An antibody Fv against an Rrf2 family transcriptional regulator

The starting design is an antibody Fv that sits across helices, loops and a short stretch of strand on an Rrf2 family transcriptional regulator from Actinomycetota. All structures and binding effects described here are computed, not measured.

Target: MRLTQKSKYAVRALMELALDECGSPLGVTELARRQRIPERFLEQIFGDLRRAKILHSHRGARGGFCFAVSPEEVTILDVVEVLDGEIRPARCSAGGQCYIADAPLCVTSKIWDEAREALEGVFGRYTIAQVAAAERASRADHAARAGSDTPETPETQSPFASSLR

Starting design: VH: QVQLVQSGAEVKKPGASVKVSCKGSGYVFAYFAIHWVRQAPGQRLEWIGEIDPEDGETKYNQKFKGRVTLTVDISASTAYMELSSLRSEDTAVYYCARSHSAPRFKLRIWGQGTLVTVSS VL: DVVMTQSPLSLPVTPGEPASISCRSSQSLVSSSGRSQLNWYLQKPGQSPQLLIYGASLRLSGVPDRFSGSGSGTDFTLKISRVEAEDVGVYYCMQALQLPLTFGQGTKVEIK

Folding the sequences together gives this model.
Amino acid sequence: MRLTQKSKYAVRALMELALDECGSPLGVTELARRQRIPERFLEQIFGDLRRAKILHSHRGARGGFCFAVSPEEVTILDVVEVLDGEIRPARCSAGGQCYIADAPLCVTSKIWDEAREALEGVFGRYTIAQVAAAERASRADHAARAGSDTPETPETQSPFASSLR
Amino acid sequence: QVQLVQSGAEVKKPGASVKVSCKGSGYVFAYFAIHWVRQAPGQRLEWIGEIDPEDGETKYNQKFKGRVTLTVDISASTAYMELSSLRSEDTAVYYCARSHSAPRFKLRIWGQGTLVTVSS
Amino acid sequence: DVVMTQSPLSLPVTPGEPASISCRSSQSLVSSSGRSQLNWYLQKPGQSPQLLIYGASLRLSGVPDRFSGSGSGTDFTLKISRVEAEDVGVYYCMQALQLPLTFGQGTKVEIK
């Protein structure tokens, strides 16, 4: 389902943009490369985010994107709703039309409304700034561990020793 | 850092006008509406109006229509509220606040407030 | 205009105890999205209002999880699970459905 994949790519790309601290515009090609996102798909995603005024674009040979508003103000819910619309687990959810026309009561709609509210609660709890901060901390931790990892392969072993074994 | 910084306190006589400024920084000023809200001493918050800096479109609370004018200077990233024909009941702290486009009317960022005192 | 009514208007609390604030609107605040467009603000002494909760129940980032909003349609509640000294101030509900934006009377929360 492209609903979750589109939002997943968007969150990863926005996280990467926020990590760059947005001092200058960053191009779609570089973001797509860093996050291994199909470039044309990311172009579409960022176009939608620009129209929603989450991102601001700069034209020309040095074109790229910056946040139009602080990533502290951009929730995961904002991104999901821009890209995939309002969360609707079923057609009856969020005041949508019930599958039974003119029905005075859609008894399952309460269940779908509860599901919608639960998803909105989770996605509205986290911002792009928080995701970026968590990623920054994770990268720092991995760098510290990589710096402490020393091969136990003894210096007593010759580069050619493996040929006798 | 995102912030709205307002002009300083004003003392006016009845019948005069006041113009309060609100300078935005840390975001793309033209993208987000500026709302104006006031609070008279001991009273609830009262919405005055909004201006969309992108096209200059304004919407006013009918209570103030005819006396309030909202404007923007995009190049200065500044919004202005002018209130004319001042009365003593216009004594209040006047706030600017920035909305987000979604959800609409999410007034997260507020100026520090400007006290306007109208006294004879 | 949508009339917003808060209760209580004054709420003295003991630190560490829960607090609950009610807000009622004169008409439904449910938008076409199905979300109730109701925001909660805290105005601490001498400060500008600060947004705590939007969409009736969505807590703004950085707001402590002891704050929670609930309700739909016309009846809404803000709860503070354990009141702290920094929570004193006036709490306002605001309907965000239509213009003019309208606020409740405020609920003054203070330490007794």

Numbering is sequential along each chain. VH Tyr27, Val28, Tyr31 and Phe32 cover a patch formed by target Lys53, His56, Ala68 and Val69. VH Glu54 pairs with target Lys53, and VH Arg98 and Arg108 with target Glu73. VL Arg35 bridges target Glu81 and Glu120, while VL Leu58 rests against target Leu77 and Glu120. Each candidate is built on the best design so far, called the reference, and compared with it.

1. VH p.Ala102Thr changes a CDR-H3 alanine with no steady target contact. Introduced into the starting design, it produces a predicted gain in binding and is kept. The threonine just reaches target Asp78, and its hydroxyl may suit that acidic neighbour, though so light a contact explains little.

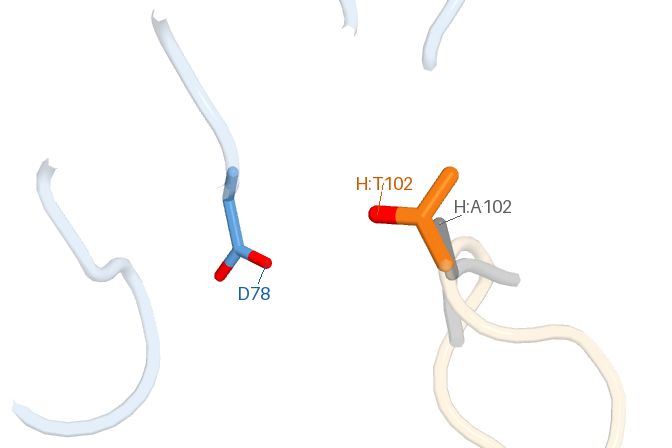
VH p.Ala102Thr beside target Asp78, with the old side chain gray, the new one orange and target residues blue. In every panel, a dashed line is a polar contact in that particular model; only those that persist from model to model count as bonds in the text.

2. VH p.Ala30Ser and VH p.Thr102Ile replace an alanine with no steady contact and the threonine beside target Asp78. The computed verdict is greatly reduced binding, and the reference stays. The complex cannot be modelled reliably. Losing a hydroxyl near the aspartate may hurt, but neither mutation is tested alone.

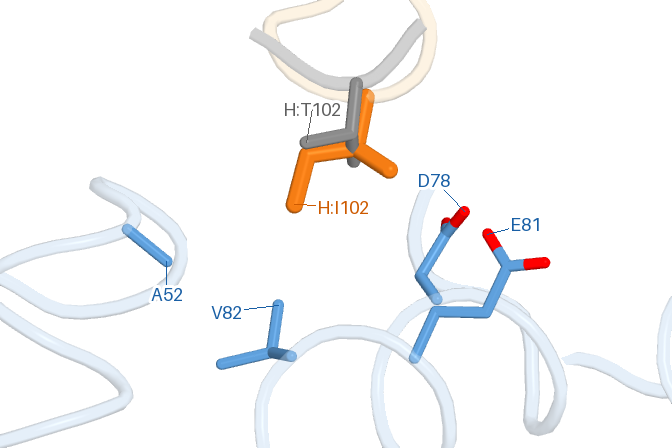
VH p.Thr102Ile with target Ala52, Asp78, Glu81 and Val82.

3. VH p.Tyr31Glu comes with VL p.Arg35Lys. The tyrosine lies against target Lys53, His56 and Ala68 and hydrogen-bonds to His56; the arginine pairs with target Glu81 and Glu120. Should the binder carry both mutations, its affinity is expected to fall steeply, so they are dropped. No dependable binding mode emerges, and this candidate alone cannot apportion the loss.

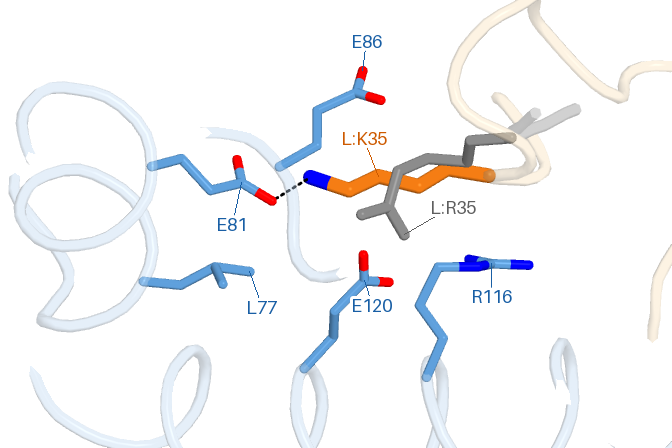
VL p.Arg35Lys with target Glu81, Arg116 and Glu120.

4. VL p.Arg35Lys now comes alone, replacing an arginine that reaches those glutamates but also lies near the positive target Arg116. Predicted binding strength seems level with the reference, which is retained. Lysine keeps the salt bridges, suggesting that either cation serves and that VH p.Tyr31Glu probably drives the preceding loss.

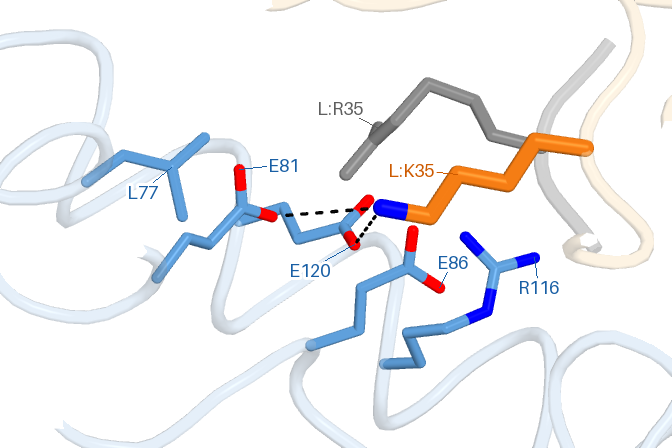
VL p.Arg35Lys among target Leu77, Glu81, Glu86, Arg116 and Glu120.

5. VH p.Tyr31Trp and VL p.Ser33Phe enlarge the tyrosine at target His56 and a serine touching target Glu86. The modelled binding outlook is strongly negative, and neither is kept. The Fv finds no convincing placement. Either larger ring could crowd the interface, but their effects cannot be separated.

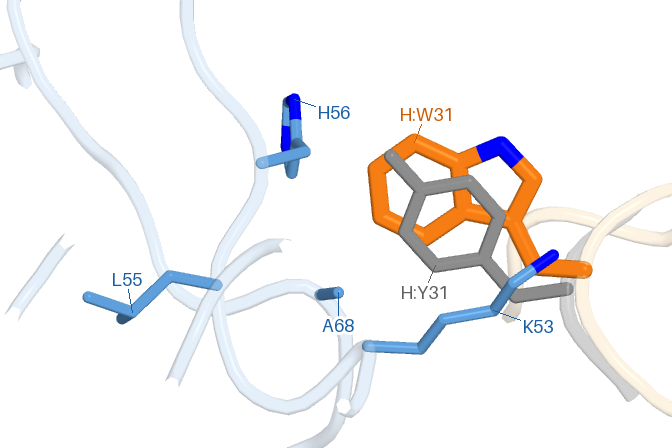
VH p.Tyr31Trp with target Lys53, Leu55, His56 and Ala68.

6. VH p.Tyr31Asp removes the ring lying against target Lys53, His56 and Ala68. In this variant, predicted recognition of the target is far poorer, so tyrosine stays. There is no reliable structure to inspect, but a short, charged side chain presumably cannot replace the ring's packing, even with a lysine nearby.

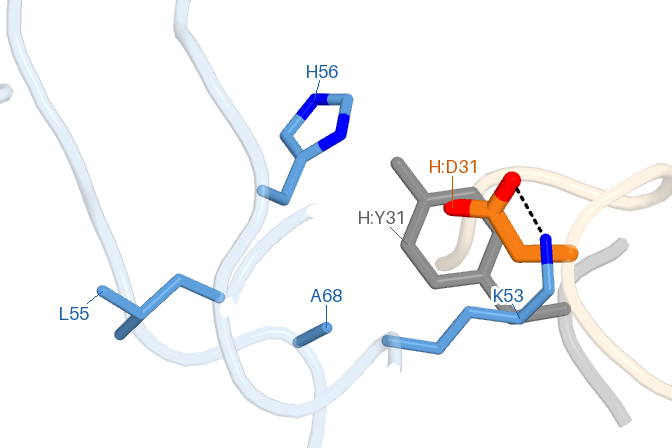
VH p.Tyr31Asp with target Lys53, Leu55, His56 and Ala68.

7. VL p.Ser61Arg changes a CDR-L2 serine that grazes target Arg125, Thr127 and Gln130. Introduced into the reference, it produces a large predicted loss in binding and is discarded. The binding mode becomes uncertain; excess bulk and repulsion from target Arg125 are both plausible causes.

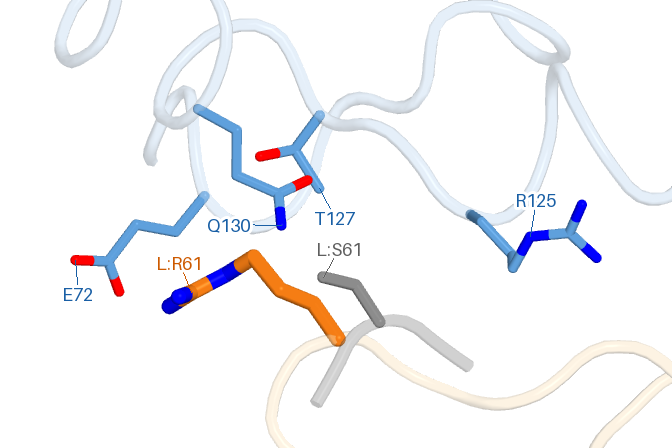
VL p.Ser61Arg with target Glu72, Arg125, Thr127 and Gln130.

8. VH p.Phe32Leu and VH p.Ser101Pro replace a phenylalanine against target Lys53 and Val69 and a serine hydrogen-bonded to the backbone of target Ala52. The computed verdict is improved binding, and both enter the reference. Leucine only brushes target Val69, while proline nestles against Lys53, Ile54 and Val69. VH Thr102 settles against target Asp78 and VH Arg104 pairs with target Glu81, although VH Arg108 loses target Glu73 and VL Leu58 loses target Leu77. Proline may suit this largely nonpolar surface and stiffen CDR-H3, but the credit belongs to the pair.

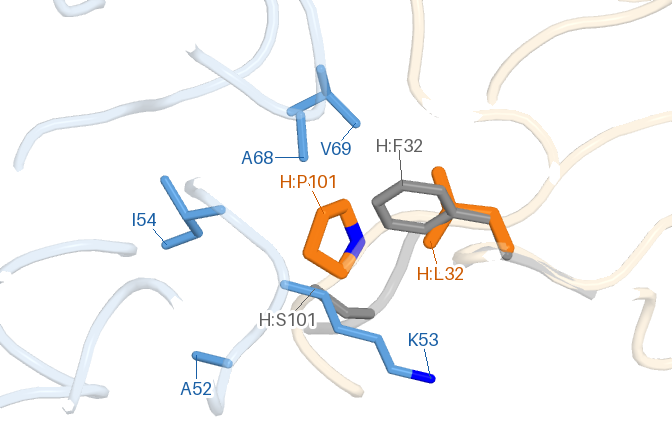
VH p.Ser101Pro and VH p.Phe32Leu with target Ala52, Lys53, Ile54 and Val69.

9. VL p.Arg35Lys returns in the new reference, where the arginine still bridges target Glu81 and Glu120. Should the binder carry it, affinity is expected to hold steady, and the reference stands. Lysine pairs only with Glu120, so the link from this position to Glu81 appears dispensable.

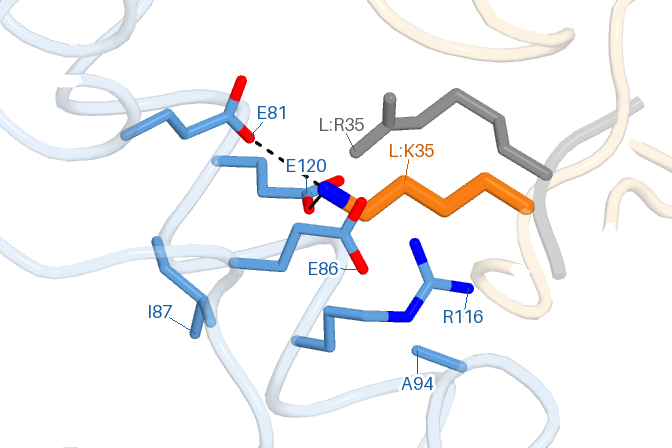
VL p.Arg35Lys with target Glu81, Glu86, Arg116 and Glu120.

10. VH p.Pro101Ile and VL p.Ser33Asn replace the proline against target Lys53, Ile54 and Val69 and a serine skimming target Glu86, Ala94 and Arg116. Predicted binding strength seems lower than for the reference, and neither is kept. Asparagine rests against target Glu86, isoleucine misses target Lys53, and VH Arg104 loses its bridge to target Glu81. A less constrained CDR-H3 could be responsible, though the VL mutation may contribute.

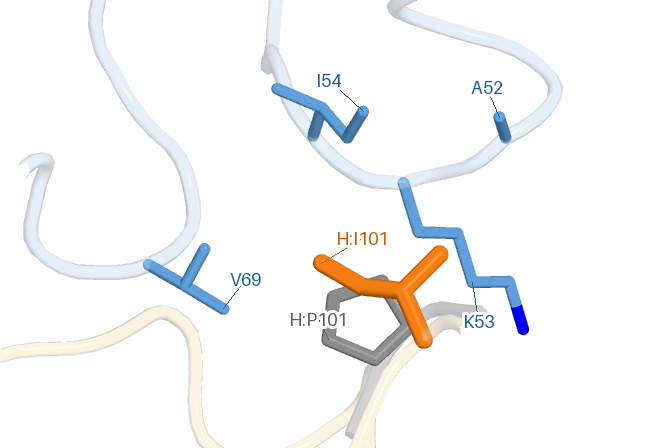
VH p.Pro101Ile with target Ala52, Lys53, Ile54 and Val69.

11. VH p.Tyr31Asn and VH p.Pro101Tyr alter the tyrosine bonded to target His56 and the proline over target Lys53, Ile54 and Val69. The modelled outlook for binding is strongly negative, so both are dropped. The new tyrosine covers the proline's partners plus target Ala52, but asparagine holds only target Lys53. The VH Thr102 hydrogen bond to target Asp78 and the VH Arg104 bridge to target Glu81 also go. Uncovering His56 and disturbing CDR-H3 may both matter.

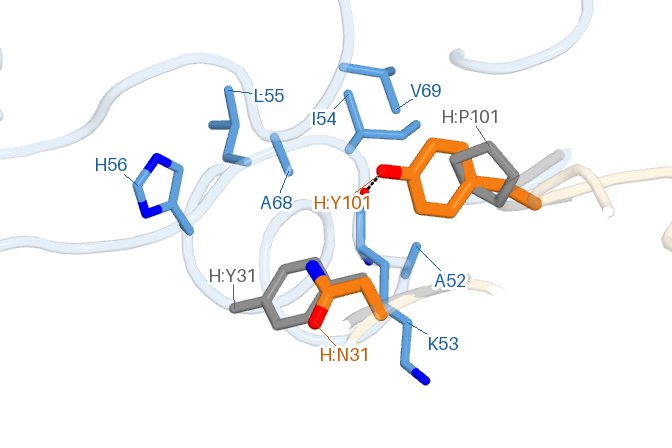
VH p.Pro101Tyr and VH p.Tyr31Asn with target Lys53, Ile54, His56, Ala68 and Val69.

12. VH p.Arg104Asn removes an arginine that leans on target Leu77 and forms salt bridges with Asp78 and Glu81. Predicted recognition of the target is intact, and the reference is unchanged. Asparagine makes no steady contact, while VL Leu58 regains target Leu77. That may compensate, or the bridges may repay little more than the cost of shedding water.

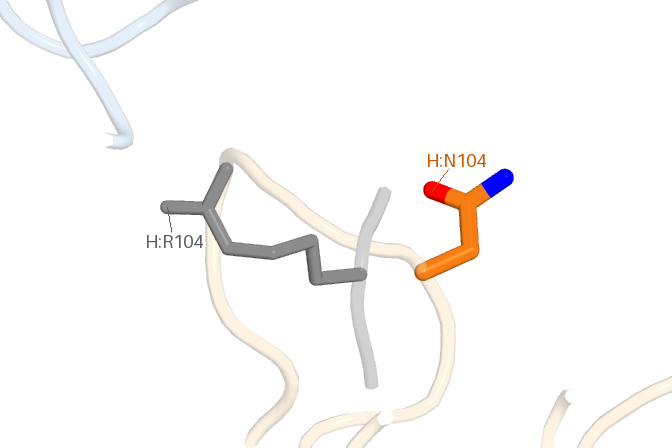
VH p.Arg104Asn, with the old binder laid onto the new pose and no target residue close enough to draw.

13. VH p.Tyr31Ile puts an aliphatic side chain in place of the ring at target Lys53, His56 and Ala68. It produces a predicted loss in binding and is not kept. Isoleucine touches target Lys53, with a backbone hydrogen bond, but misses His56 and Ala68. VH Leu32 gains contact with target Lys53, while VH Thr102 loses its hydrogen bond to target Asp78. Hydrophobicity alone apparently cannot replace tyrosine's reach and hydroxyl.

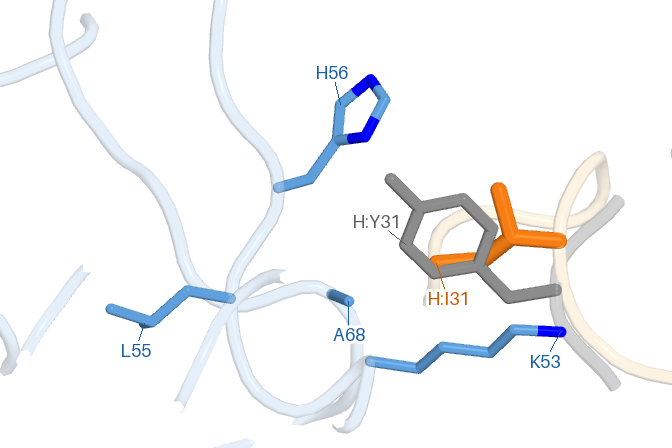
VH p.Tyr31Ile with target Lys53, Leu55, His56 and Ala68.

14. VH p.Pro103Arg changes a CDR-H3 proline with no steady target contact. The computed verdict is improved binding, and this candidate becomes the reference. The arginine takes over target Glu81 from VH Arg104. VH Thr102 shifts its packing from target Asp78 to Ile54, VH Arg108 hydrogen-bonds to the backbone of target Glu72, and VL Arg35 gains target Glu117. A better-placed positive charge probably helps, as may the loop's adjustment without proline.

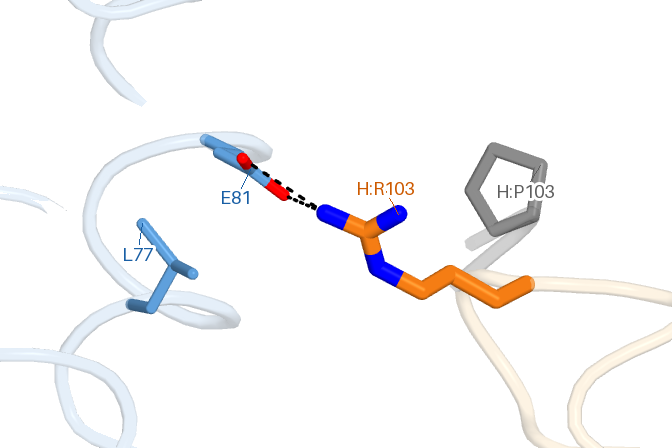
VH p.Pro103Arg with target Leu77 and Glu81.

15. VL p.Arg35Lys replaces an arginine that now bridges target Glu117 and Glu120, still close to Arg116. With lysine here, affinity is expected to hold steady, and the reference stays. Lysine lies against target Arg116 and Glu120 and keeps the Glu120 bridge, again suggesting that either cation suffices.

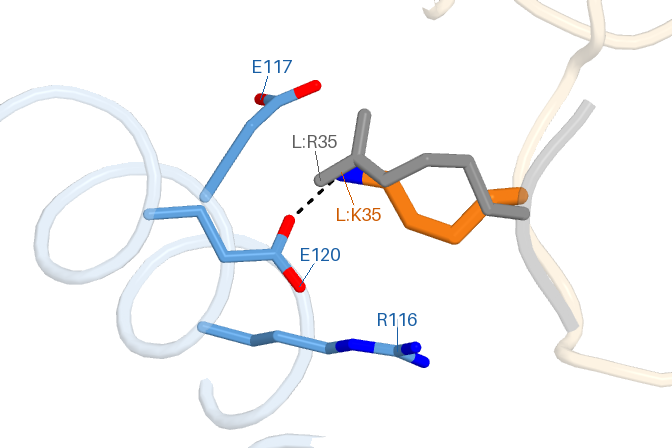
VL p.Arg35Lys with target Arg116, Glu117 and Glu120.

The best design overall is candidate 14, which carries p.Phe32Leu, p.Ser101Pro, p.Ala102Thr and p.Pro103Arg, all in VH. Its interface is modelled with confidence, and it is predicted to bind far better than the start.

Final design: VH: QVQLVQSGAEVKKPGASVKVSCKGSGYVFAYLAIHWVRQAPGQRLEWIGEIDPEDGETKYNQKFKGRVTLTVDISASTAYMELSSLRSEDTAVYYCARSHPTRRFKLRIWGQGTLVTVSS VL: DVVMTQSPLSLPVTPGEPASISCRSSQSLVSSSGRSQLNWYLQKPGQSPQLLIYGASLRLSGVPDRFSGSGSGTDFTLKISRVEAEDVGVYYCMQALQLPLTFGQGTKVEIK

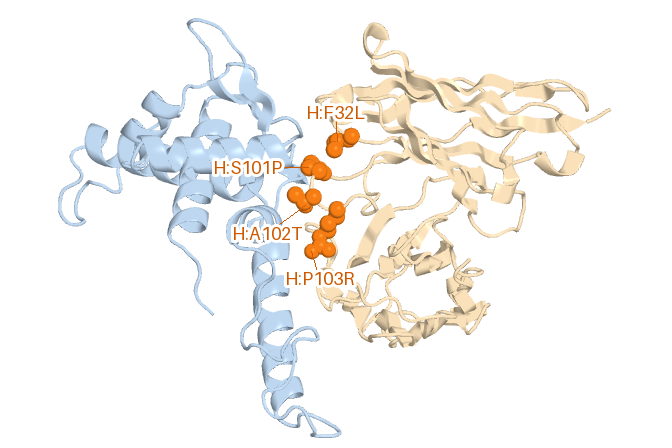
The final complex, with the target pale blue, the binder pale orange and side chains that differ from the start as orange spheres.

The predictions favor a binder that covers the target's Lys53, His56, Ala68 and Val69 patch closely. VH position 31 is best left as tyrosine, packing there and hydrogen-bonding to His56, with VH Tyr27 and Val28 alongside. VH Leu32 and Pro101 are favored as a pair around target Val69. Threonine suits VH position 102, where it finally touches target Ile54 and Val82 and hydrogen-bonds to Asp78.

On the acidic helices, the predictions favor well-placed positive charge: arginine at VH position 103 for target Glu81, and arginine or lysine at VL position 35 for target Glu120. Not every salt bridge counts, since VH Arg104 appears replaceable where tested. They argue against aspartate or isoleucine at VH position 31 and against arginine at VL position 61, near target Arg125. Larger side chains at VH positions 101 and 102 or VL position 33 also warrant caution, though that evidence comes only from paired mutations.